The target is a tetratricopeptide repeat protein from Nitrospinaceae.

Target sequence: MALVEKKDLDSALEILLPVSKVETRNPKILIAICKVYTKKGFFTAATGYCEKALNLNADNYEAMNRLAWLYAKKSVNLQKALELSSKTLEAFPNRPEFIDTLSEIFYVQGETEKAVEKIQEAIKLMPNNAYYKQQLWKFKNIKPKSPA

Starting minibinder sequence: SSSLSSLSPNAQAAVARRDELIRENGGTLVSLQEELDEDEDEDEDEDEDDDEDDDKATLLAKYRAAKSKKRRKRLLKRMFILMWQEYDLFPNQ

The predicted pose of the binder on its target:
Amino acid sequence: MALVEKKDLDSALEILLPVSKVETRNPKILIAICKVYTKKGFFTAATGYCEKALNLNADNYEAMNRLAWLYAKKSVNLQKALELSSKTLEAFPNRPEFIDTLSEIFYVQGETEKAVEKIQEAIKLMPNNAYYKQQLWKFKNIKPKSPA
Amino acid sequence: SSSLSSLSPNAQAAVARRDELIRENGGTLVSLQEELDEDEDEDEDEDEDDDEDDDKATLLAKYRAAKSKKRRKRLLKRMFILMWQEYDLFPNQ
Repeated sequence: MALVEKKDLDSALEILLPVSKVETRNPKILIAICKVYTKKGFFTAATGYCEKALNLNADNYEAMNRLAWLYAKKSVNLQKALELSSKTLEAFPNRPEFIDTLSEIFYVQGETEKAVEKIQEAIKLMPNNAYYKQQLWKFKNIKPKSPA
Repeated sequence: SSSLSSLSPNAQAAVARRDELIRENGGTLVSLQEELDEDEDEDEDEDEDDDEDDDKATLLAKYRAAKSKKRRKRLLKRMFILMWQEYDLFPNQ
């Protein structure tokens, strides 16, 4: 499973990166690259692609959510992260990945109780999802890194 | 998913140690994390040792030597907390 997923991500980049150099203004391709770099942990590269995609198409909620999450993980632009996350949740209040992003923003801001309450909403929607349970454990047991 | 090839050698060693500890305790990471939290509030008075300032090597040695299941769980939880703080080994969205 993990090996197959890793091969799928690398294969996706092998296709997407050359196409992005030909179709330089295609937000769908930029969002796809952003998603792949996010899953690989290359957050700086992912941020650039998601910012570019939103500049071309401001209404893509997946890109909004991913960019908000990336800002939270990098502990930068947290006010913008809140704005993007709020827009996603106004449109789709019961999407667990959007709820998770808001919980991460609260956690990075030191609002640990709010983060716990939010991630429990995502767990209620997807009780068998290991990722949201791992987020709850992180919020309860790990202090966020000091803000700069 | 995270890519192990992008991790430093020290972070790769931490992942290997984490996976070894998970395997020794017969579960998945999530099931082990849940087990480590279950009894914490009810057994607060059993802490006869101050492990808060121990580094990972000292905690591992104490974990290997511990005979009590509750002490082993407490030490394991402490080691997981330190590994996550030092290497940020949480999965990505």

All structures and binding effects described here are computed predictions, and none has been measured.

## Variant 1: p.Asn92Arg

Asn92, in the binder's C-terminal tail, rests against the target's Phe43 and Trp69. How does p.Asn92Arg compare with the baseline, the best design so far?

It ranks about the same, so the starting design stays. Arginine leaves Phe43, lies against Trp69 and Tyr131, forms a salt bridge with Asp100, and hydrogen-bonds to Thr101 and the Glu97 backbone. However, the pose shifts, and among other changes the binder's Gln93 loses its hydrogen bond to the target's Asn65. Gains and losses probably cancel.

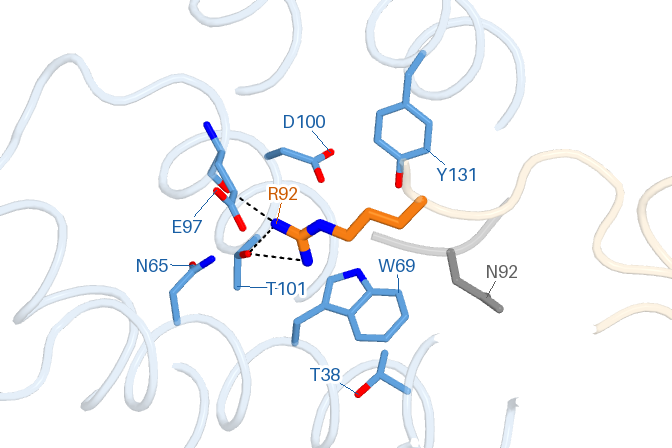
The p.Asn92Arg substitution, with the old side chain in gray, the new one in orange, and target residues including Trp69, Asp100 and Tyr131 in blue. Throughout, dashed lines are the polar contacts of just the one model drawn; the discussion ignores those that don't recur across predictions.

## Variant 2: p.Phe80Tyr

Phe80, in the binder's fourth helix, only grazes the target's Trp137. What follows when p.Phe80Tyr adds a hydroxyl to its ring?

The variant is expected to be a weaker binder and is dropped. Its placement on the target is uncertain, so contacts cannot explain the result. The hydroxyl may be awkward to accommodate here.

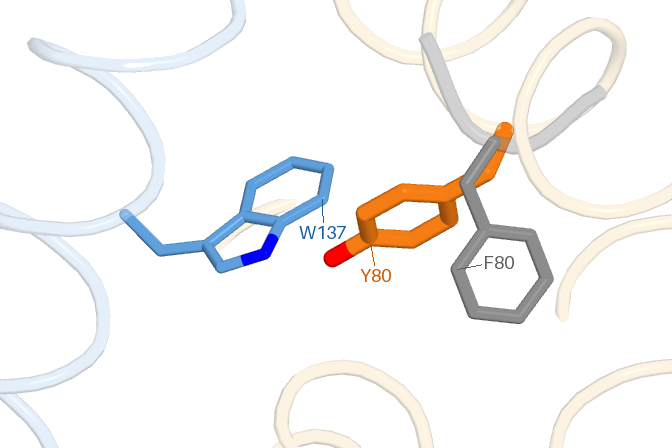
The p.Phe80Tyr substitution beside the target's Trp137.

## Variant 3: p.Phe90Met

The binder's tail residue Phe90 lies against the target's Lys138 and Ile142. How does p.Phe90Met, which trades the ring for a flexible nonpolar chain, fare?

It ranks lower than the baseline, and no reliable binding arrangement emerges. A flat, rigid ring may cover isoleucine and the hydrocarbon stretch of lysine better than methionine can.

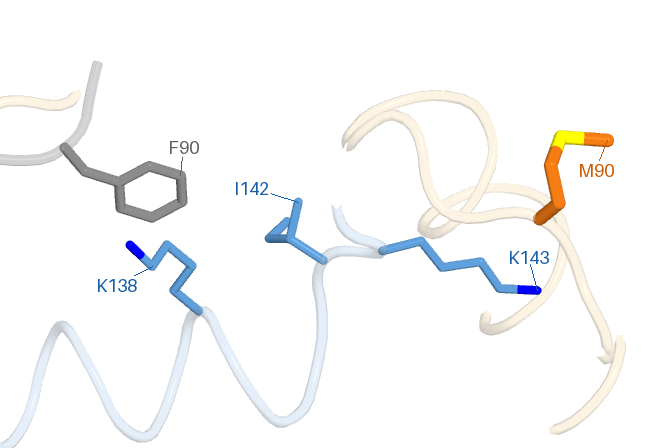
The p.Phe90Met variant laid onto the baseline's pose, with the target's Lys138, Ile142 and Lys143.

## Variant 4: p.Gln93Asn

Gln93 ends the binder chain. It leans on the target's Trp69 and hydrogen-bonds to Asn65, Asp100, Thr101 and the Glu97 backbone. What is the effect of p.Gln93Asn?

This substitution is expected to reduce affinity, and glutamine stays. The complex cannot be modelled with confidence. Asparagine offers the same amide on a chain one carbon shorter, which plausibly leaves it unable to reach all those partners together.

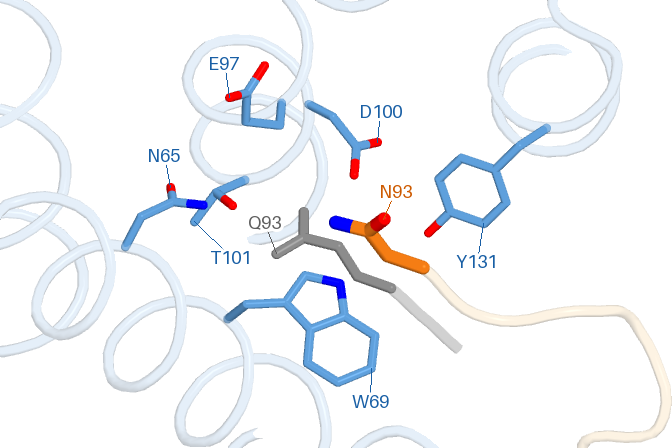
The p.Gln93Asn substitution among the target's Asn65, Trp69, Glu97, Asp100 and Thr101.

## Variant 5: p.Lys77Val

From the fourth helix, the binder's Lys77 lies along the target's Trp137 and hydrogen-bonds to Asn141. Where does p.Lys77Val rank?

It ranks lower, with no dependable pose to inspect. Valine is short, has no side-chain hydrogen-bond donor and is less at home in a helix, and any of these could contribute.

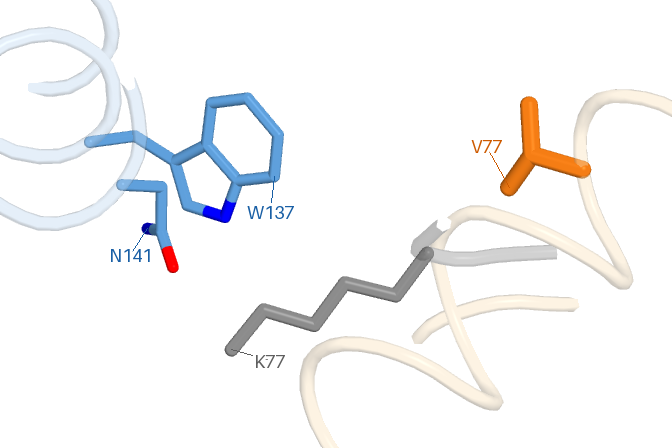
The p.Lys77Val variant overlaid on the baseline's pose, near the target's Trp137 and Asn141.

## Variant 6: p.Ile81Leu

Ile81, one turn further along the binder's helix, touches the target's Ile142. What happens with its isomer, in p.Ile81Leu?

A weaker binder is expected, and the starting design remains the baseline. The variant's position on the target is unresolved. Because leucine matches isoleucine in size and nonpolar character, the position of the branch may be what matters.

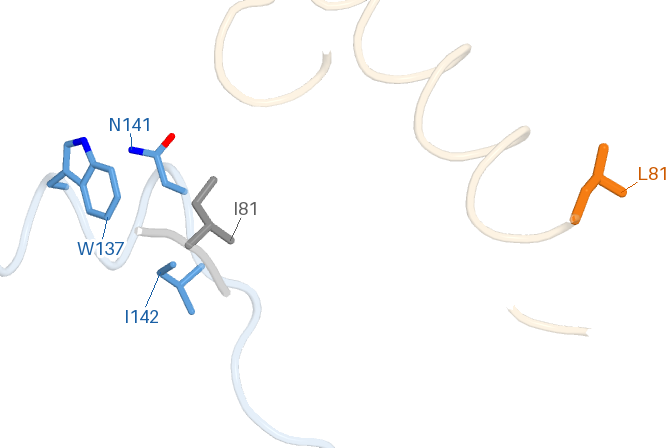
The p.Ile81Leu variant placed on the baseline's pose, with the target's Trp137, Asn141 and Ile142.

## Variant 7: p.Leu29Glu

Leu29, in the binder's second helix, makes only glancing contact with the target's Gln134. What does the negative charge of p.Leu29Glu do?

The substitution is expected to reduce affinity and is not kept. No trustworthy pose is found, and the marginal original contact explains little. Leucine may help support the binder's own structure in a way a polar residue cannot.

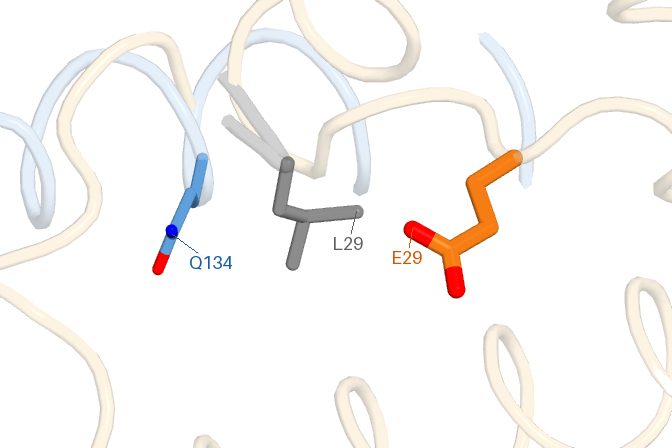
The p.Leu29Glu variant superimposed on the baseline's pose, beside the target's Gln134.

## Variant 8: p.Gln33Met

The binder's Gln33, also in the second helix, sits against the target's Trp137 and makes a backbone hydrogen bond to it. How does p.Gln33Met compare?

It is expected to enhance affinity and becomes the baseline. Methionine preserves both interactions with Trp137 and also touches the target's Gln134. Elsewhere, the binder's Asp37 gains a salt bridge to Lys140 and its Trp84 meets Trp137, while its Asn92 loses Phe43. A flexible nonpolar chain probably suits the tryptophan ring better than an amide does, and the backbone bond needs no polar side chain.

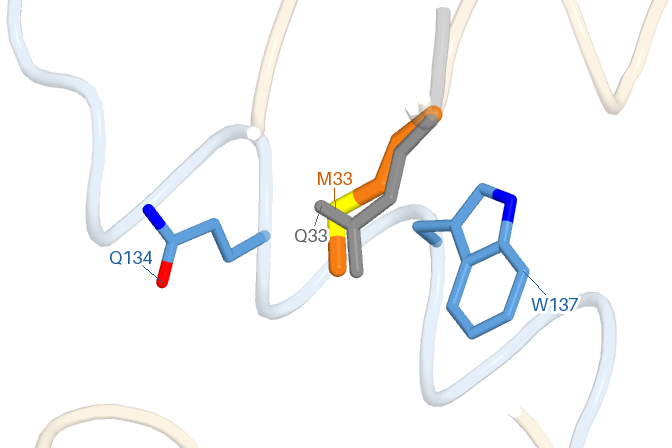
The p.Gln33Met substitution next to the target's Gln134 and Trp137.

## Variant 9: p.Trp84Tyr

In the new baseline, Trp84 of the binder's fourth helix contacts the target's Trp137, Lys138 and Ile142. What comes of p.Trp84Tyr?

The variant is expected to be a much stronger binder and takes over as the baseline, retaining Met33. Tyrosine itself merely brushes Ile142, but its neighbors gain: the binder's Phe80 now rests on Trp137, and Ile81 reaches Trp137 and Asn141. The binder's Lys77 gives up nonpolar contact with those same residues, and its Gln93 loses Tyr131. The smaller ring likely lets the helix settle more snugly, so a residue's own contacts can be a poor guide to its effect.

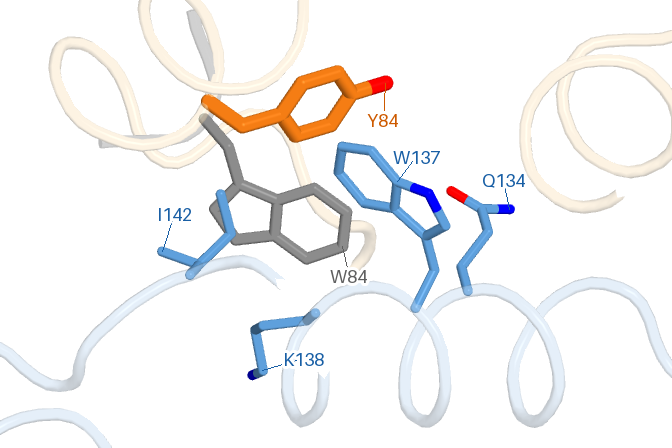
The p.Trp84Tyr substitution with the target's Gln134, Trp137, Lys138 and Ile142.

## Variant 10: p.Asp88Leu

Asp88, in the binder's tail, forms a salt bridge with the target's Lys73. How does p.Asp88Leu change the prediction?

It ranks far lower, so aspartate stays. Although no reliable pose is available, leucine cannot form a salt bridge, and losing a charge pair that helps hold the tail is a likely cause.

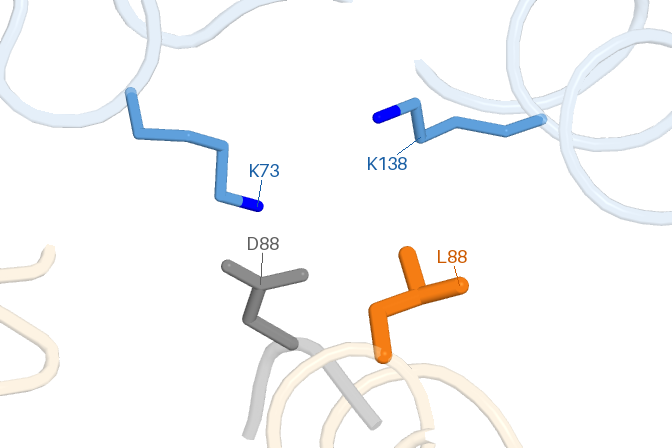
The p.Asp88Leu variant laid onto the baseline's pose, with the target's Lys73 and Lys138.

## Variant 11: p.Val30Thr

Val30, in the binder's second helix, nestles against the target's Ala130, Lys133 and Gln134. What results from p.Val30Thr, which replaces a methyl with a hydroxyl?

Affinity is expected to stay about the same, and the baseline keeps valine. Threonine still touches Ala130 and Lys133 and now hydrogen-bonds to Gln134. Its similar shape probably preserves the fit, while the new bond may only repay the cost of taking a hydroxyl out of water.

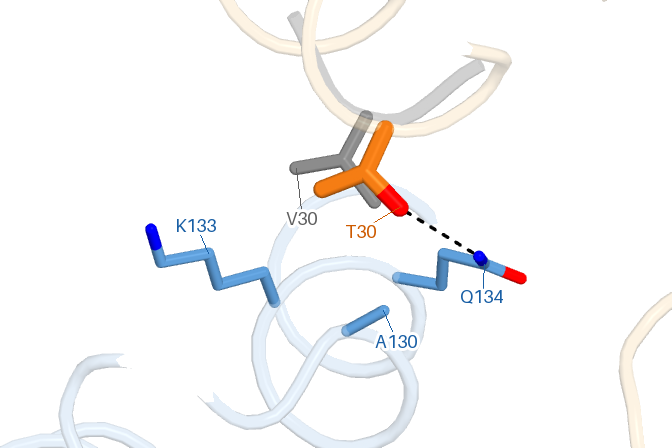
The p.Val30Thr substitution beside the target's Ala130, Lys133 and Gln134.

## Variant 12: p.Ile81Ser

The binder's Ile81 now contacts the target's Trp137, Asn141 and Ile142. Where does p.Ile81Ser leave the design?

It is expected to be a much weaker binder and is set aside. The pose is uncertain, but small, polar serine would presumably leave this patch uncovered. Taken with the leucine variant, this suggests that both nonpolar bulk and isoleucine's particular shape count.

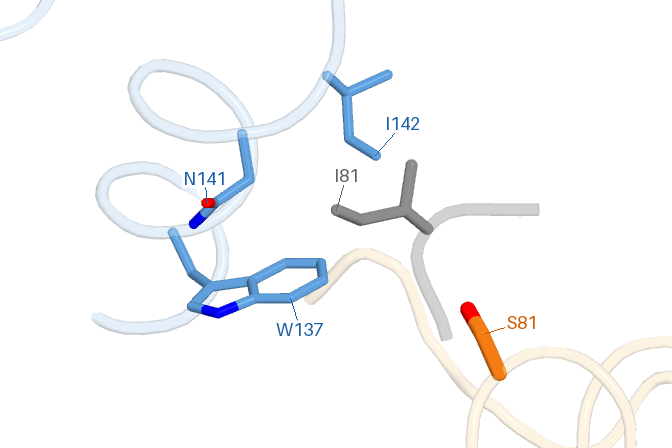
The p.Ile81Ser variant overlaid on the baseline's pose, with the target's Trp137, Asn141 and Ile142.

## Variant 13: p.Met33Phe

The binder's Met33 touches the target's Gln134 and Trp137, with a backbone hydrogen bond to the latter. What does an aromatic ring do here, in p.Met33Phe?

The substitution is expected to reduce affinity sharply, so methionine remains. Phenylalanine touches the same residues, but the backbone bond disappears and the binder's Val30 loses contact with Gln134. The rigid ring may push the helix out of place, whereas the slender chains of glutamine and methionine both permit the bond.

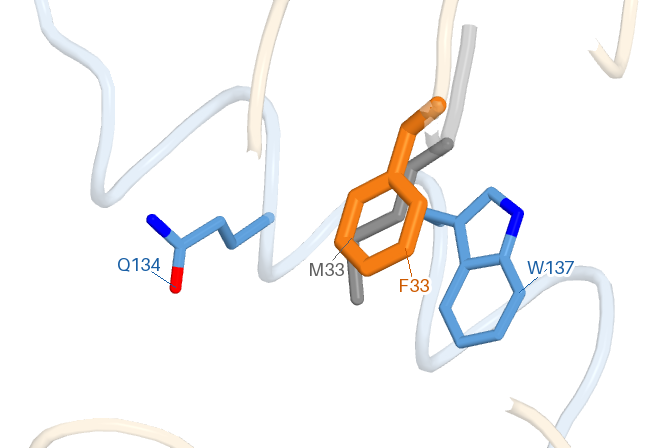
The p.Met33Phe substitution against the target's Gln134 and Trp137.

## Variant 14: p.Leu29His

The binder's Leu29 still only skims the target's Gln134. How does p.Leu29His fare?

This variant ranks far lower and is dropped. Histidine both rests against Gln134 and hydrogen-bonds to it, so the contacts do not explain the decline. As with glutamate, a polar replacement may disturb the binder's own structure.

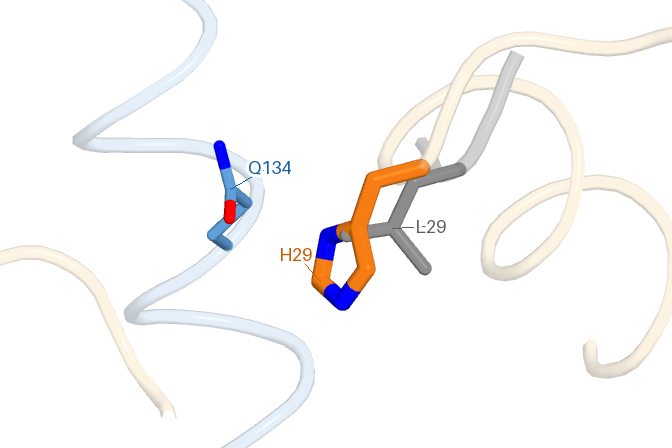
The p.Leu29His substitution near the target's Gln134.

## Variant 15: p.Phe90Met

In the current baseline, the binder's Phe90 lies against the target's Trp137, Lys138 and Ile142. What does p.Phe90Met do in this setting?

Again a weaker binder is expected, and phenylalanine stays. Methionine keeps Lys138 but trades Trp137 and Ile142 for the polar Gln134 and Gln135, and the binder's Ile81 also loses Ile142. The ring seems to help hold this nonpolar cluster together.

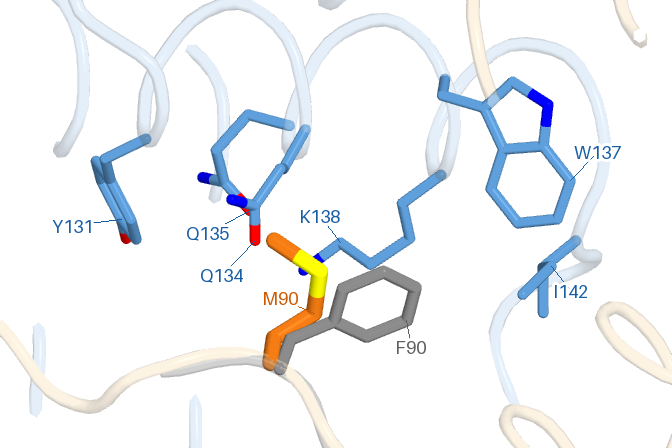
The p.Phe90Met substitution with the target's Gln134, Gln135, Trp137, Lys138 and Ile142.

## Variant 16: p.Glu40Asp

Glu40, in the binder's second helix, has no lasting contact with the target. What is the effect of shortening it through p.Glu40Asp?

The two designs rank about equally, and the baseline is unchanged. Aspartate makes no consistent contact either. Keeping the same charge away from the interface probably alters little.

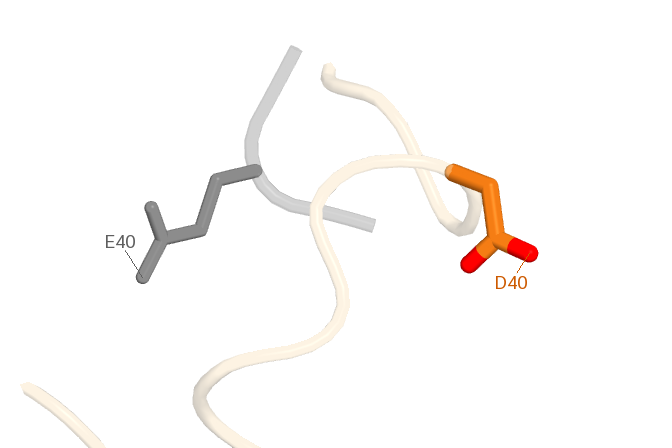
The p.Glu40Asp substitution, with the old binder laid onto the new pose and no target residue close enough to draw.

## Variant 17: p.Pro91Asn

Pro91, in the binder's tail, sits against the target's Tyr131 and Gln134. How does p.Pro91Asn compare with the baseline?

It is expected to reduce affinity greatly and is not adopted. No convincing pose emerges. Proline both stiffens the backbone and offers a nonpolar ring to tyrosine, so asparagine may loosen the tail as well as weaken that contact.

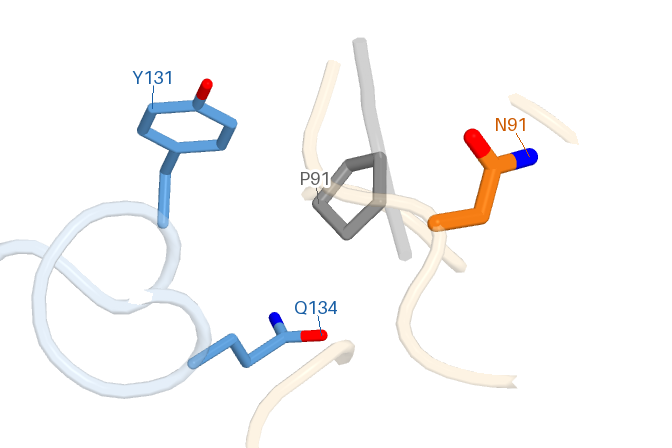
The p.Pro91Asn variant placed on the baseline's pose, beside the target's Tyr131 and Gln134.

## The best design

The best design carries p.Gln33Met and p.Trp84Tyr. It ranks far higher than the starting design, and its interface is predicted with confidence.

Final minibinder sequence: SSSLSSLSPNAQAAVARRDELIRENGGTLVSLMEELDEDEDEDEDEDEDDDEDDDKATLLAKYRAAKSKKRRKRLLKRMFILMYQEYDLFPNQ

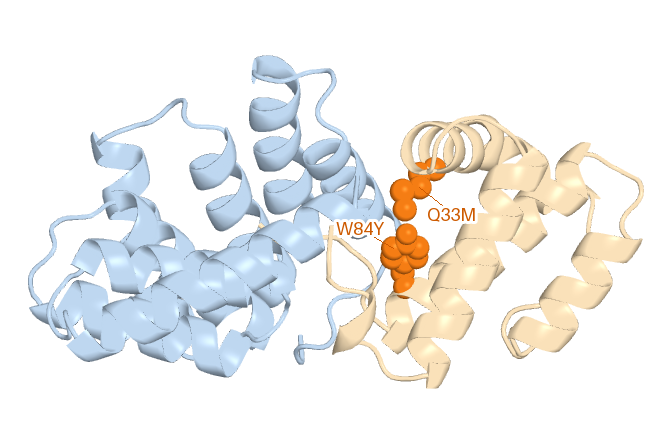
The whole final complex, with the target in pale blue, the binder in pale orange and the side chains that differ from the start as orange spheres.

## What the target wants

The predictions favor well-fitted nonpolar side chains around the target's Trp137 and Ile142. On the binder, that means flexible methionine at 33, phenylalanine at 80 and 90, and isoleucine at 81. Tyrosine is preferred over tryptophan at 84, apparently because it leaves room for its neighbors. At 30, either valine or threonine suits the target's Ala130, Lys133 and Gln134.

Polar contacts border this patch. The binder's Lys77 hydrogen-bonds to the target's Asn141, and its Glu34 and Asp37 pair with Lys133 and Lys140, though those acids were never varied. In the binder's tail, the predictions favor aspartate at 88 facing the target's Lys73, proline at 91 against Tyr131, and glutamine at 93 reaching Asn65, Glu97, Asp100 and Thr101. Position 92 accepts asparagine or arginine, and position 40 either acid.

The changes to avoid, by these predictions, are a rigid ring at binder position 33, polar residues at 29, shorter side chains at 77 and 93, a hydroxyl at 80, leucine or serine at 81, and loss of the charge at 88 or the rings at 90 and 91. An added hydrogen bond does not in itself improve predicted affinity, and the fit of the surrounding residues appears to matter more.